Engineer: The site on our target, an arsenate reductase (glutaredoxin) from candidate phyla bacteria, includes the leucine that ends its chain. The binder is a nanobody, numbered sequentially along the chain.

Target: MNTEFTLWHNPRCTKSRETLQILKDNNKNPIIREYLKDKPSESEIFNILELLKIDTNNKNEVLTIVRQKEKFWNSENIILSELSAKEIIEKLGEFPKGIQRPICIKNNTIAVIGRPPENILPLL

Starting nanobody: EVQLVESGGGLVQAGGSLRLFCAASGFTLSNSFSAWLRQAPGKRREWVALISEDGTKDYADSVKDRFTISRDNAKNTVSLQMNSLKPEDTAIYFCARVRRFDDVLWGQGTQVTVSS

A model of the two together, with the target as the first chain:
Amino acid sequence: MNTEFTLWHNPRCTKSRETLQILKDNNKNPIIREYLKDKPSESEIFNILELLKIDTNNKNEVLTIVRQKEKFWNSENIILSELSAKEIIEKLGEFPKGIQRPICIKNNTIAVIGRPPENILPLL
Amino acid sequence: EVQLVESGGGLVQAGGSLRLFCAASGFTLSNSFSAWLRQAPGKRREWVALISEDGTKDYADSVKDRFTISRDNAKNTVSLQMNSLKPEDTAIYFCARVRRFDDVLWGQGTQVTVSS
């Protein structure tokens, strides 16, 4: 089976559901990656960062995929400002709810964050 | 103040070529994906080509090997070279910018008409 799209999806997130609906309205059948149910490996996170064209050595770019205002950072005593880019990526593997969603992947070559969901339209 | 403006559309005979341009003002194209899409009368808007910020390119199967997307960072433009044009390429062509956490920015479109 040749799959054109994969969506990193949280069904409890409105933006994620809206992005999925856009794909369906355009007759696309994405593979749904529920990254909160099946944690991504560090390797999978590096791959998604490359698809998003994020420099994994640039902390500010890595932080664009981090949900920085999540309260769990404080309760886990994680201070993002004190971490390196590599350390932040490691924390995203440990705490995947810190990963921004949805992420729409086209042909396993290019990815876009669906915030707003309409950001995926140029890929369709 | 932020906008994309397409140009270069027109009437061309089948088998001919056109080059479309998309000029960005108020922002730089090098930090975002740029795309060309088209909409023929009575049809859905369809994706044609894209170029990522690092220069990675992709094309719809229907235009592969005939169309080439390019970006000129110095001129802040994206272009679409369209060769071996067919009547079915007749459409309004739109450029779009996708940037992380920003709304998609659309141009107003430029008409391409390919006569047989």

What is distinctive about that leucine?

Analyst: It combines a greasy side chain with a free backbone end. The starting nanobody has no reliably placed pose on this target. All structures and outcomes here come from computation, and none has been checked by experiment.

Engineer: The first round changes the binder's CDR3: Ala96 to Val, Arg100 to Met, Asp102 to Asn and Val104 to Tyr. What happens?

Analyst: Predicted affinity decreases. Neither version settles into a dependable pose, so contacts cannot explain the decline. The starting design remains the reference, meaning the best so far.

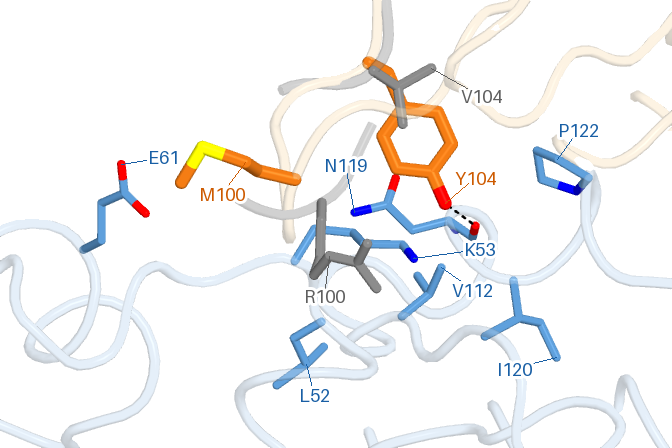
Val104 to Tyr and Arg100 to Met near target Glu61, Asn119 and Pro122, with the old binder laid onto the new pose, old side chains gray, new ones orange and target residues blue. Each close-up shows one of several predicted models, with close polar atoms joined by dashes; only those that persist from model to model count as bonds in the text.

Engineer: And Val104 to Tyr alone?

Analyst: This too is expected to be a weaker binder than the start. The large aromatic ring is unfavorable by itself, though without a trustworthy pose the reason is unclear.

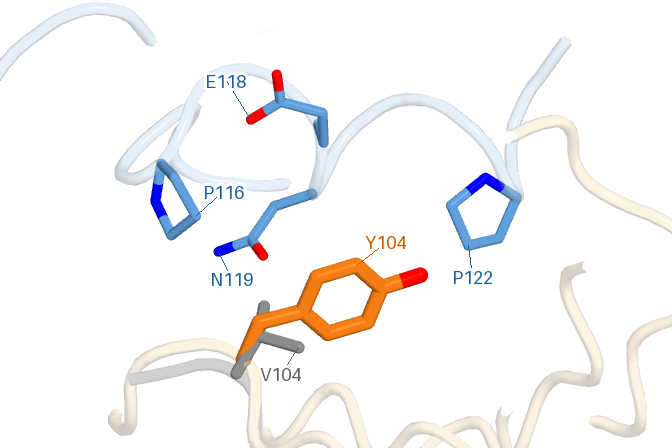
Val104 to Tyr near target Glu118, Asn119 and Pro122, with the old binder laid onto the new pose.

Engineer: What about Phe101 to Ser, also in CDR3?

Analyst: Predicted affinity increases sharply, and this becomes the reference. A defined pose emerges, yet Ser101 makes no consistent contact with the target. Perhaps the bulky phenylalanine keeps the loop from seating, and a small side chain removes that obstacle.

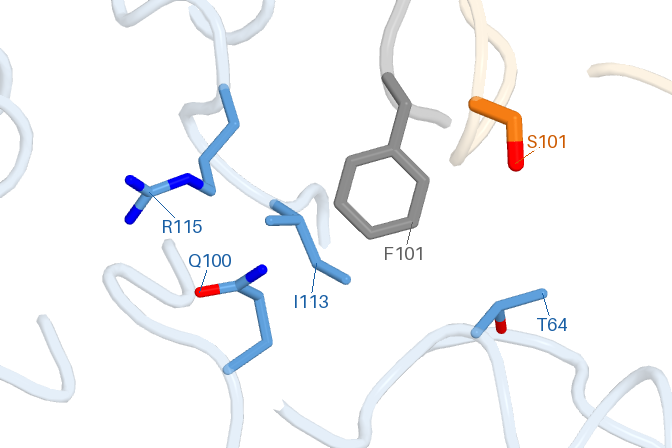
Phe101 to Ser, with target Thr64, Ile113 and Arg115.

Engineer: In CDR2, how does Glu53 to Lys fare?

Analyst: It is expected to be a much weaker binder. The binder's Glu53 rests against the target's Lys53, and after the replacement the pose becomes uncertain. Putting a positive charge beside that lysine plausibly causes repulsion.

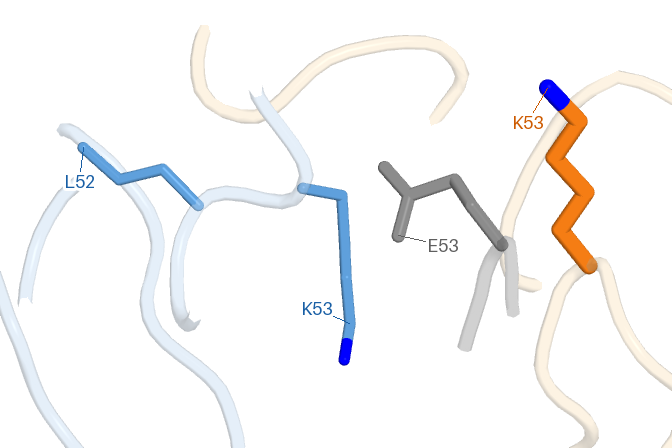
Glu53 to Lys, with target Leu52 and Lys53.

Engineer: Staying in CDR2, what does Leu50 to Arg do?

Analyst: Predicted affinity decreases steeply. Leu50 packs against target Lys106 and Ile110, whereas arginine brings its positive charge close to Lys106 and hydrogen-bonds to the backbone of the terminal Leu124. The pose shifts: binder Leu37 reaches target Leu121, and binder Arg44 forms a salt bridge with target Asp25. But binder Trp47 loses its packing on Lys106 and Leu123 and its backbone hydrogen bond with Leu124. The losses and repulsion seem to outweigh the gains, and Leu50 stays.

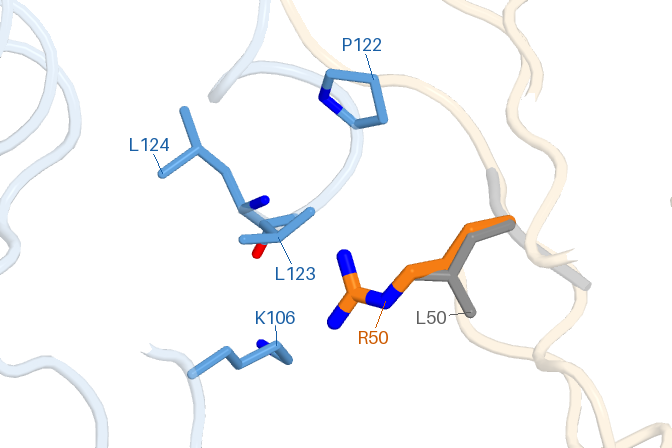
Leu50 to Arg near target Lys106, Pro122, Leu123 and Leu124, with the old binder laid onto the new pose.

Engineer: Suppose CDR3 takes Arg100 to His, Ser101 to Gln, Asp102 to Gln and Asp103 to Ile.

Analyst: A far weaker binder is expected, with no dependable pose. In the reference, Arg100 forms a salt bridge with target Glu61, hydrogen-bonds to Thr64 and the Leu52 backbone, and lies against Ile54. The backbone of binder Asp102 bonds to target Asn119, and binder Asp103 touches target Pro116. With so much disturbed together, no single replacement can be blamed.

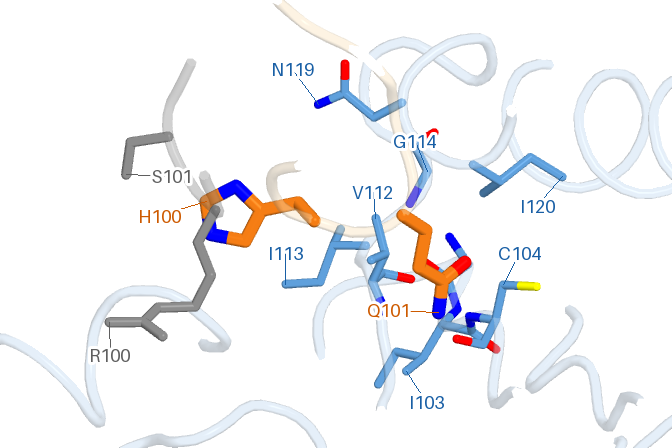
Arg100 to His and Ser101 to Gln near target Val112, Ile113 and Asn119, with the variant laid onto the earlier pose.

Engineer: How about Val104 to Leu, just one carbon more?

Analyst: That brings a large decrease in predicted affinity. Val104 nestles against target Asn119 and Pro122, with its backbone hydrogen-bonded to Asn119, and leucine leaves the pose unresolved. Together with the tyrosine result, this suggests a spot that suits a compact side chain.

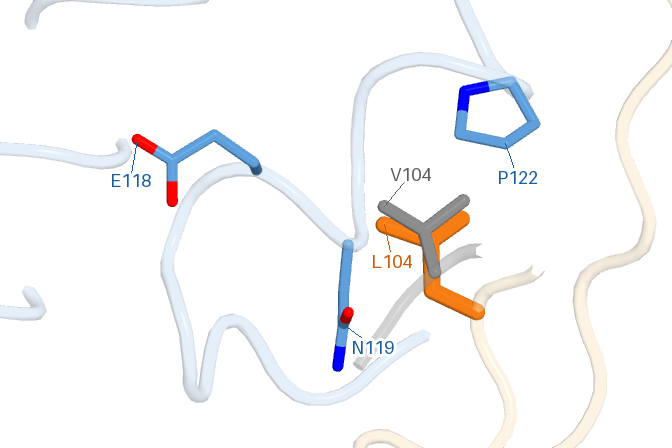
Val104 to Leu, with target Glu118, Asn119 and Pro122.

Engineer: What comes of Ser52 to Gly in CDR2, with Arg100 to Leu, Asp103 to Gln and Val104 to Ile?

Analyst: Predicted affinity decreases greatly, and the pose is again uncertain. Glycine removes the side chain that binder Ser52 rests on target Lys53, and leucine cannot reproduce the polar bonds of Arg100. Positions 103 and 104, against target Pro116 and Pro122, also grow. Any of these could contribute.

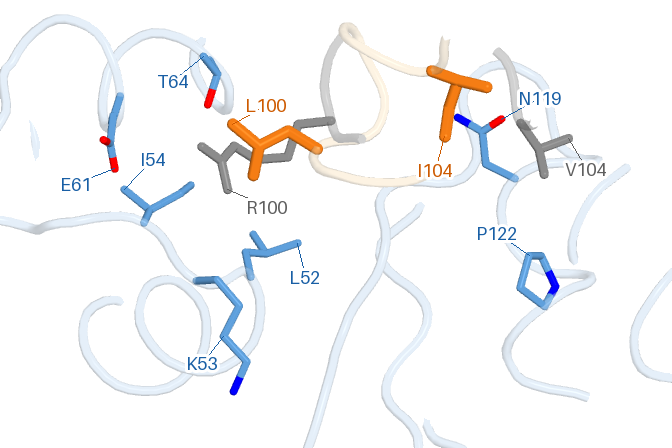
Arg100 to Leu and Val104 to Ile, with target Ile54, Glu61, Thr64, Asn119 and Pro122.

Engineer: And Glu53 to Asp, Thr56 to Val, Asp58 to Thr and Asp103 to Trp?

Analyst: That combination is expected to be a much weaker binder, with no reliable placement. In the reference's CDR2, Glu53 leans on target Lys53, Thr56 only grazes it, and Asp58 hydrogen-bonds to target Asn107. Tryptophan also adds considerable bulk where Asp103 meets target Pro116. This round cannot separate those effects.

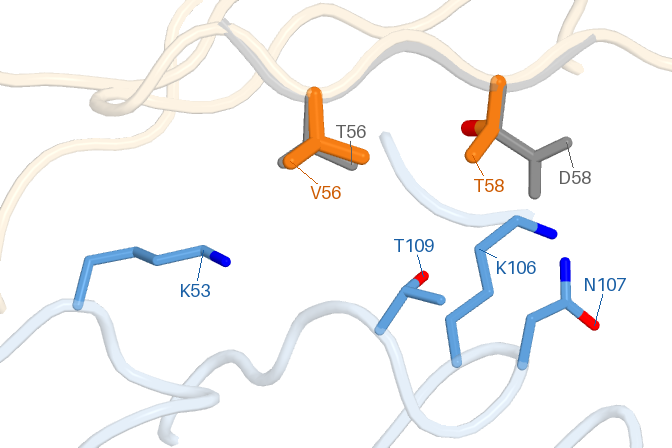
Asp58 to Thr and Thr56 to Val near target Lys53, Lys106 and Asn107, with the variant laid onto the earlier pose.

Engineer: What does Asp58 to Thr do by itself?

Analyst: Predicted affinity decreases sharply even then. The aspartate's hydrogen bond to target Asn107 gives way to an undefined pose. Threonine is uncharged and branched, and may be unable to present an acceptor in the same place. This replacement could suffice to explain the previous round, without clearing the others.

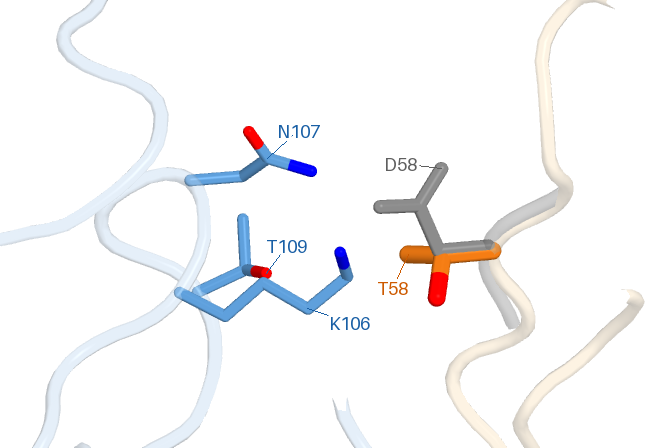
Asp58 to Thr near target Lys106, Asn107 and Thr109, with the variant laid onto the earlier pose.

Engineer: Now take Phe33 to Leu in CDR1, plus Arg100 to Met, Ser101 to Thr and Asp102 to Gly. What is the outcome?

Analyst: A stronger binder is expected, and all four enter the reference. Phe33 touches target Ile110, Val112, Pro122 and Leu123, while the smaller leucine keeps Ile110 and Leu123. Met100 trades the arginine's polar network for packing on target Ile113. Thr101 still has no consistent partner, and Gly102 retains the backbone hydrogen bond to target Asn119. Binder Thr56 gains a hydrogen bond to target Lys53.

Engineer: So losing a salt bridge can be acceptable?

Analyst: In this combination, yes. Methionine suits a greasy neighbor, and glycine may let the loop relax, but the contacts do not clearly explain the gain and no replacement is isolated.

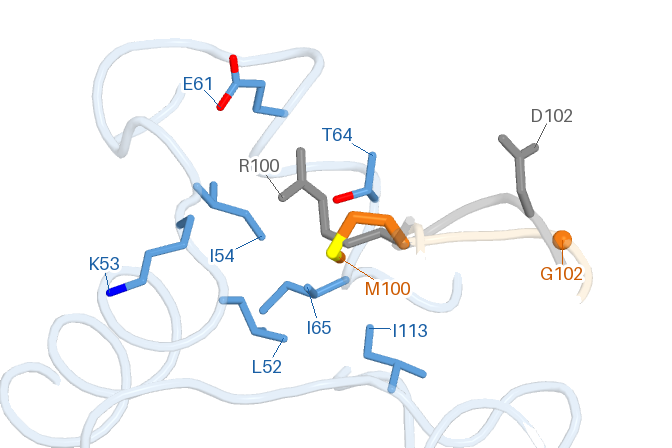
Arg100 to Met and Asp102 to Gly, with target Leu52, Ile54, Glu61, Thr64 and Ile113.

Engineer: What happens with Leu50 to Phe?

Analyst: Predicted affinity is essentially unchanged, so the reference stands. The ring keeps the packing on target Ile110 but gives up Lys106, while binder Val104 picks up packing on target Asn119. It looks like an even trade.

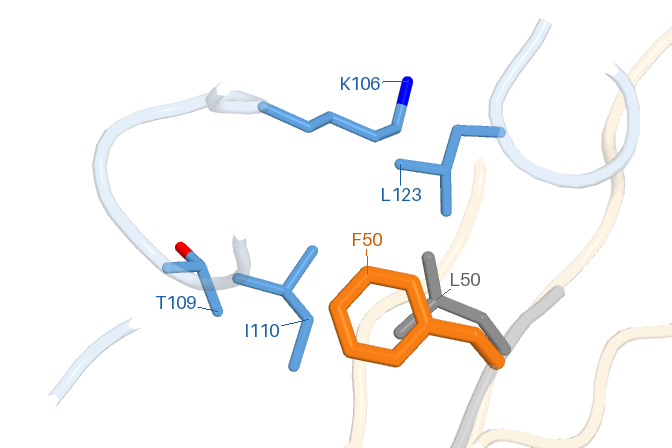
Leu50 to Phe, with target Lys106, Ile110 and Leu123.

Engineer: How about Leu50 to Ile, Glu53 to Leu and Asp54 to Gly, with Arg99 to Thr in CDR3?

Analyst: Predicted affinity decreases by a wide margin, and the pose loses definition. Two acids beside target Lys53 disappear, including Asp54, which forms a salt bridge with it. That is a plausible cause. However, the packing of Leu50 on target Lys106 and Ile110 may also suffer, and Arg99, which just brushes target Asn119, changes too.

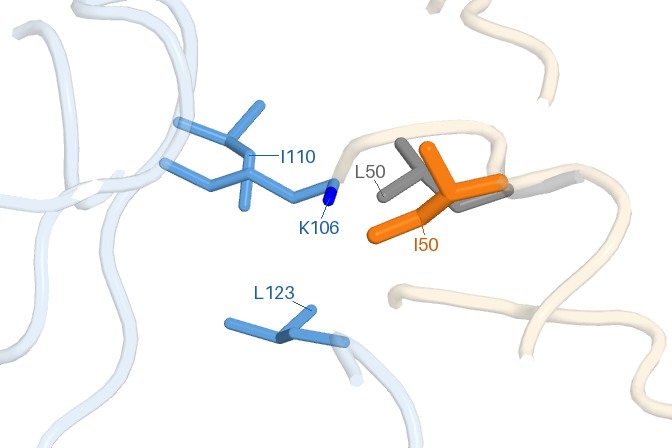
Leu50 to Ile near target Lys106, Ile110 and Leu123, with the variant laid onto the earlier pose.

Engineer: And Asp54 to Arg on its own?

Analyst: The expected result is a far weaker binder. The salt bridge to target Lys53 turns into a close approach of two positive charges. Binder Thr56 also loses its hydrogen bond to that lysine, and binder Met100 comes away from target Ile113, so the disruption appears to spread beyond CDR2.

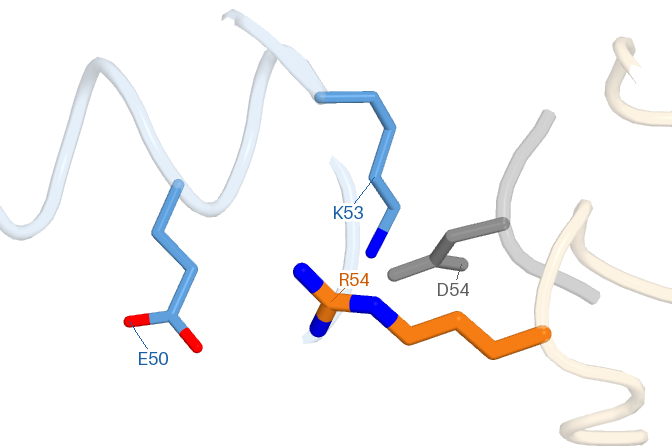
Asp54 to Arg, with target Glu50 and Lys53.

Engineer: What if the replacement is Asp54 to Asn?

Analyst: Predicted affinity decreases, though less than with arginine. Asparagine still lies against target Lys53, but the salt bridge and the Thr56 hydrogen bond are gone. Since the shape is nearly preserved, the series points to charge: negative is favored, neutral costs something, and positive costs more.

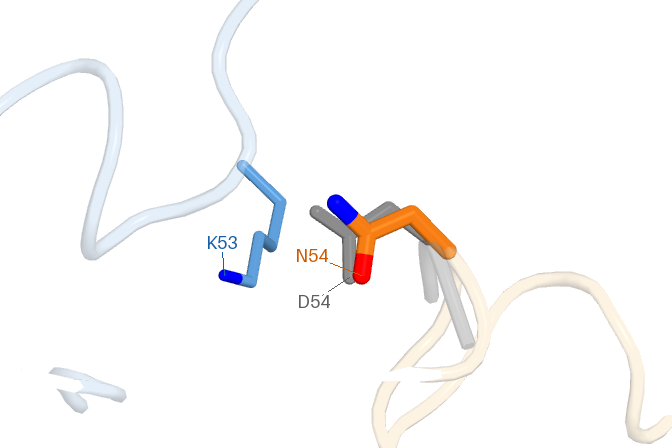
Asp54 to Asn, with target Lys53.

Engineer: How does Leu50 to Arg fare on the current reference?

Analyst: This time predicted affinity increases, and the replacement is kept. Arginine again gives up the leucine's packing on target Lys106 and Ile110 and sits near the charge of Lys106. Now, though, it hydrogen-bonds to the backbones of target Pro122, Leu123 and Leu124. As the pose shifts, binder Leu33 gains target Pro122, binder Leu37 moves from Pro122 to Leu121, and binder Arg45 also meets Leu121. Binder Trp47 loses Lys106 and Leu123.

Engineer: Why does it differ from before?

Analyst: Earlier, arginine bonded only to Leu124. The intervening replacements at 33 and 100 to 102 may let it reach more of the chain end, where exposed backbone oxygens suit its hydrogen-bond donors. Which of them enables that is unknown.

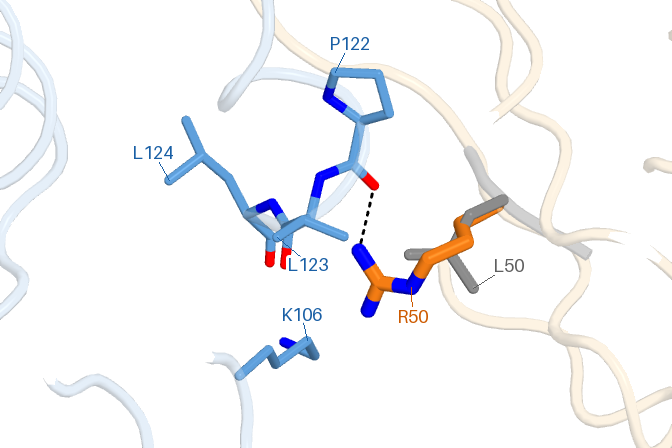
Leu50 to Arg near target Lys106, Pro122, Leu123 and Leu124, with the old binder laid onto the new pose.

Engineer: Which design is best overall?

Analyst: That one, carrying Leu33, Arg50, Met100, Thr101 and Gly102. It is expected to be a much stronger binder than the start, with a confidently modelled interface.

Final nanobody: EVQLVESGGGLVQAGGSLRLFCAASGFTLSNSLSAWLRQAPGKRREWVARISEDGTKDYADSVKDRFTISRDNAKNTVSLQMNSLKPEDTAIYFCARVRMTGDVLWGQGTQVTVSS

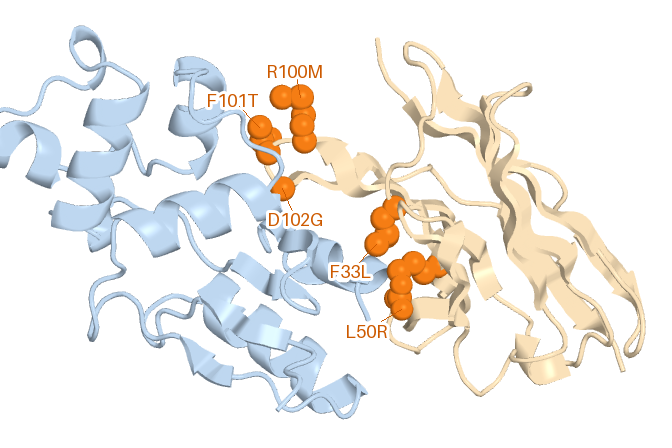
The whole final complex, with the target pale blue, the binder pale orange and side chains that differ from the start as orange spheres.

Engineer: So what does this target want from a binder?

Analyst: The predictions favor hydrophobic cover for target Ile110, Val112, Leu121, Pro122 and Leu124, supplied by binder Leu33, Ala35, Val98 and Val104, and by framework Leu37, Trp47 and Trp106. They favor Arg50 bonding to the target's terminal backbone, but only with the accompanying CDR1 and CDR3 replacements.

In CDR3, they favor small residues at 101 and 102. In the final model, both make backbone hydrogen bonds with target Leu52, and Gly102 adds one with Ile113. Thr101 lies against target Ile54, Glu61 and Thr64, and Met100 also rests on Glu61.

In CDR2, they favor acids at 53 and 54 near target Lys53, with Glu53 forming the final salt bridge, and keeping aspartate at 58. They disfavor positive charge facing that lysine, a phenylalanine at 101, and side chains larger than valine at 104.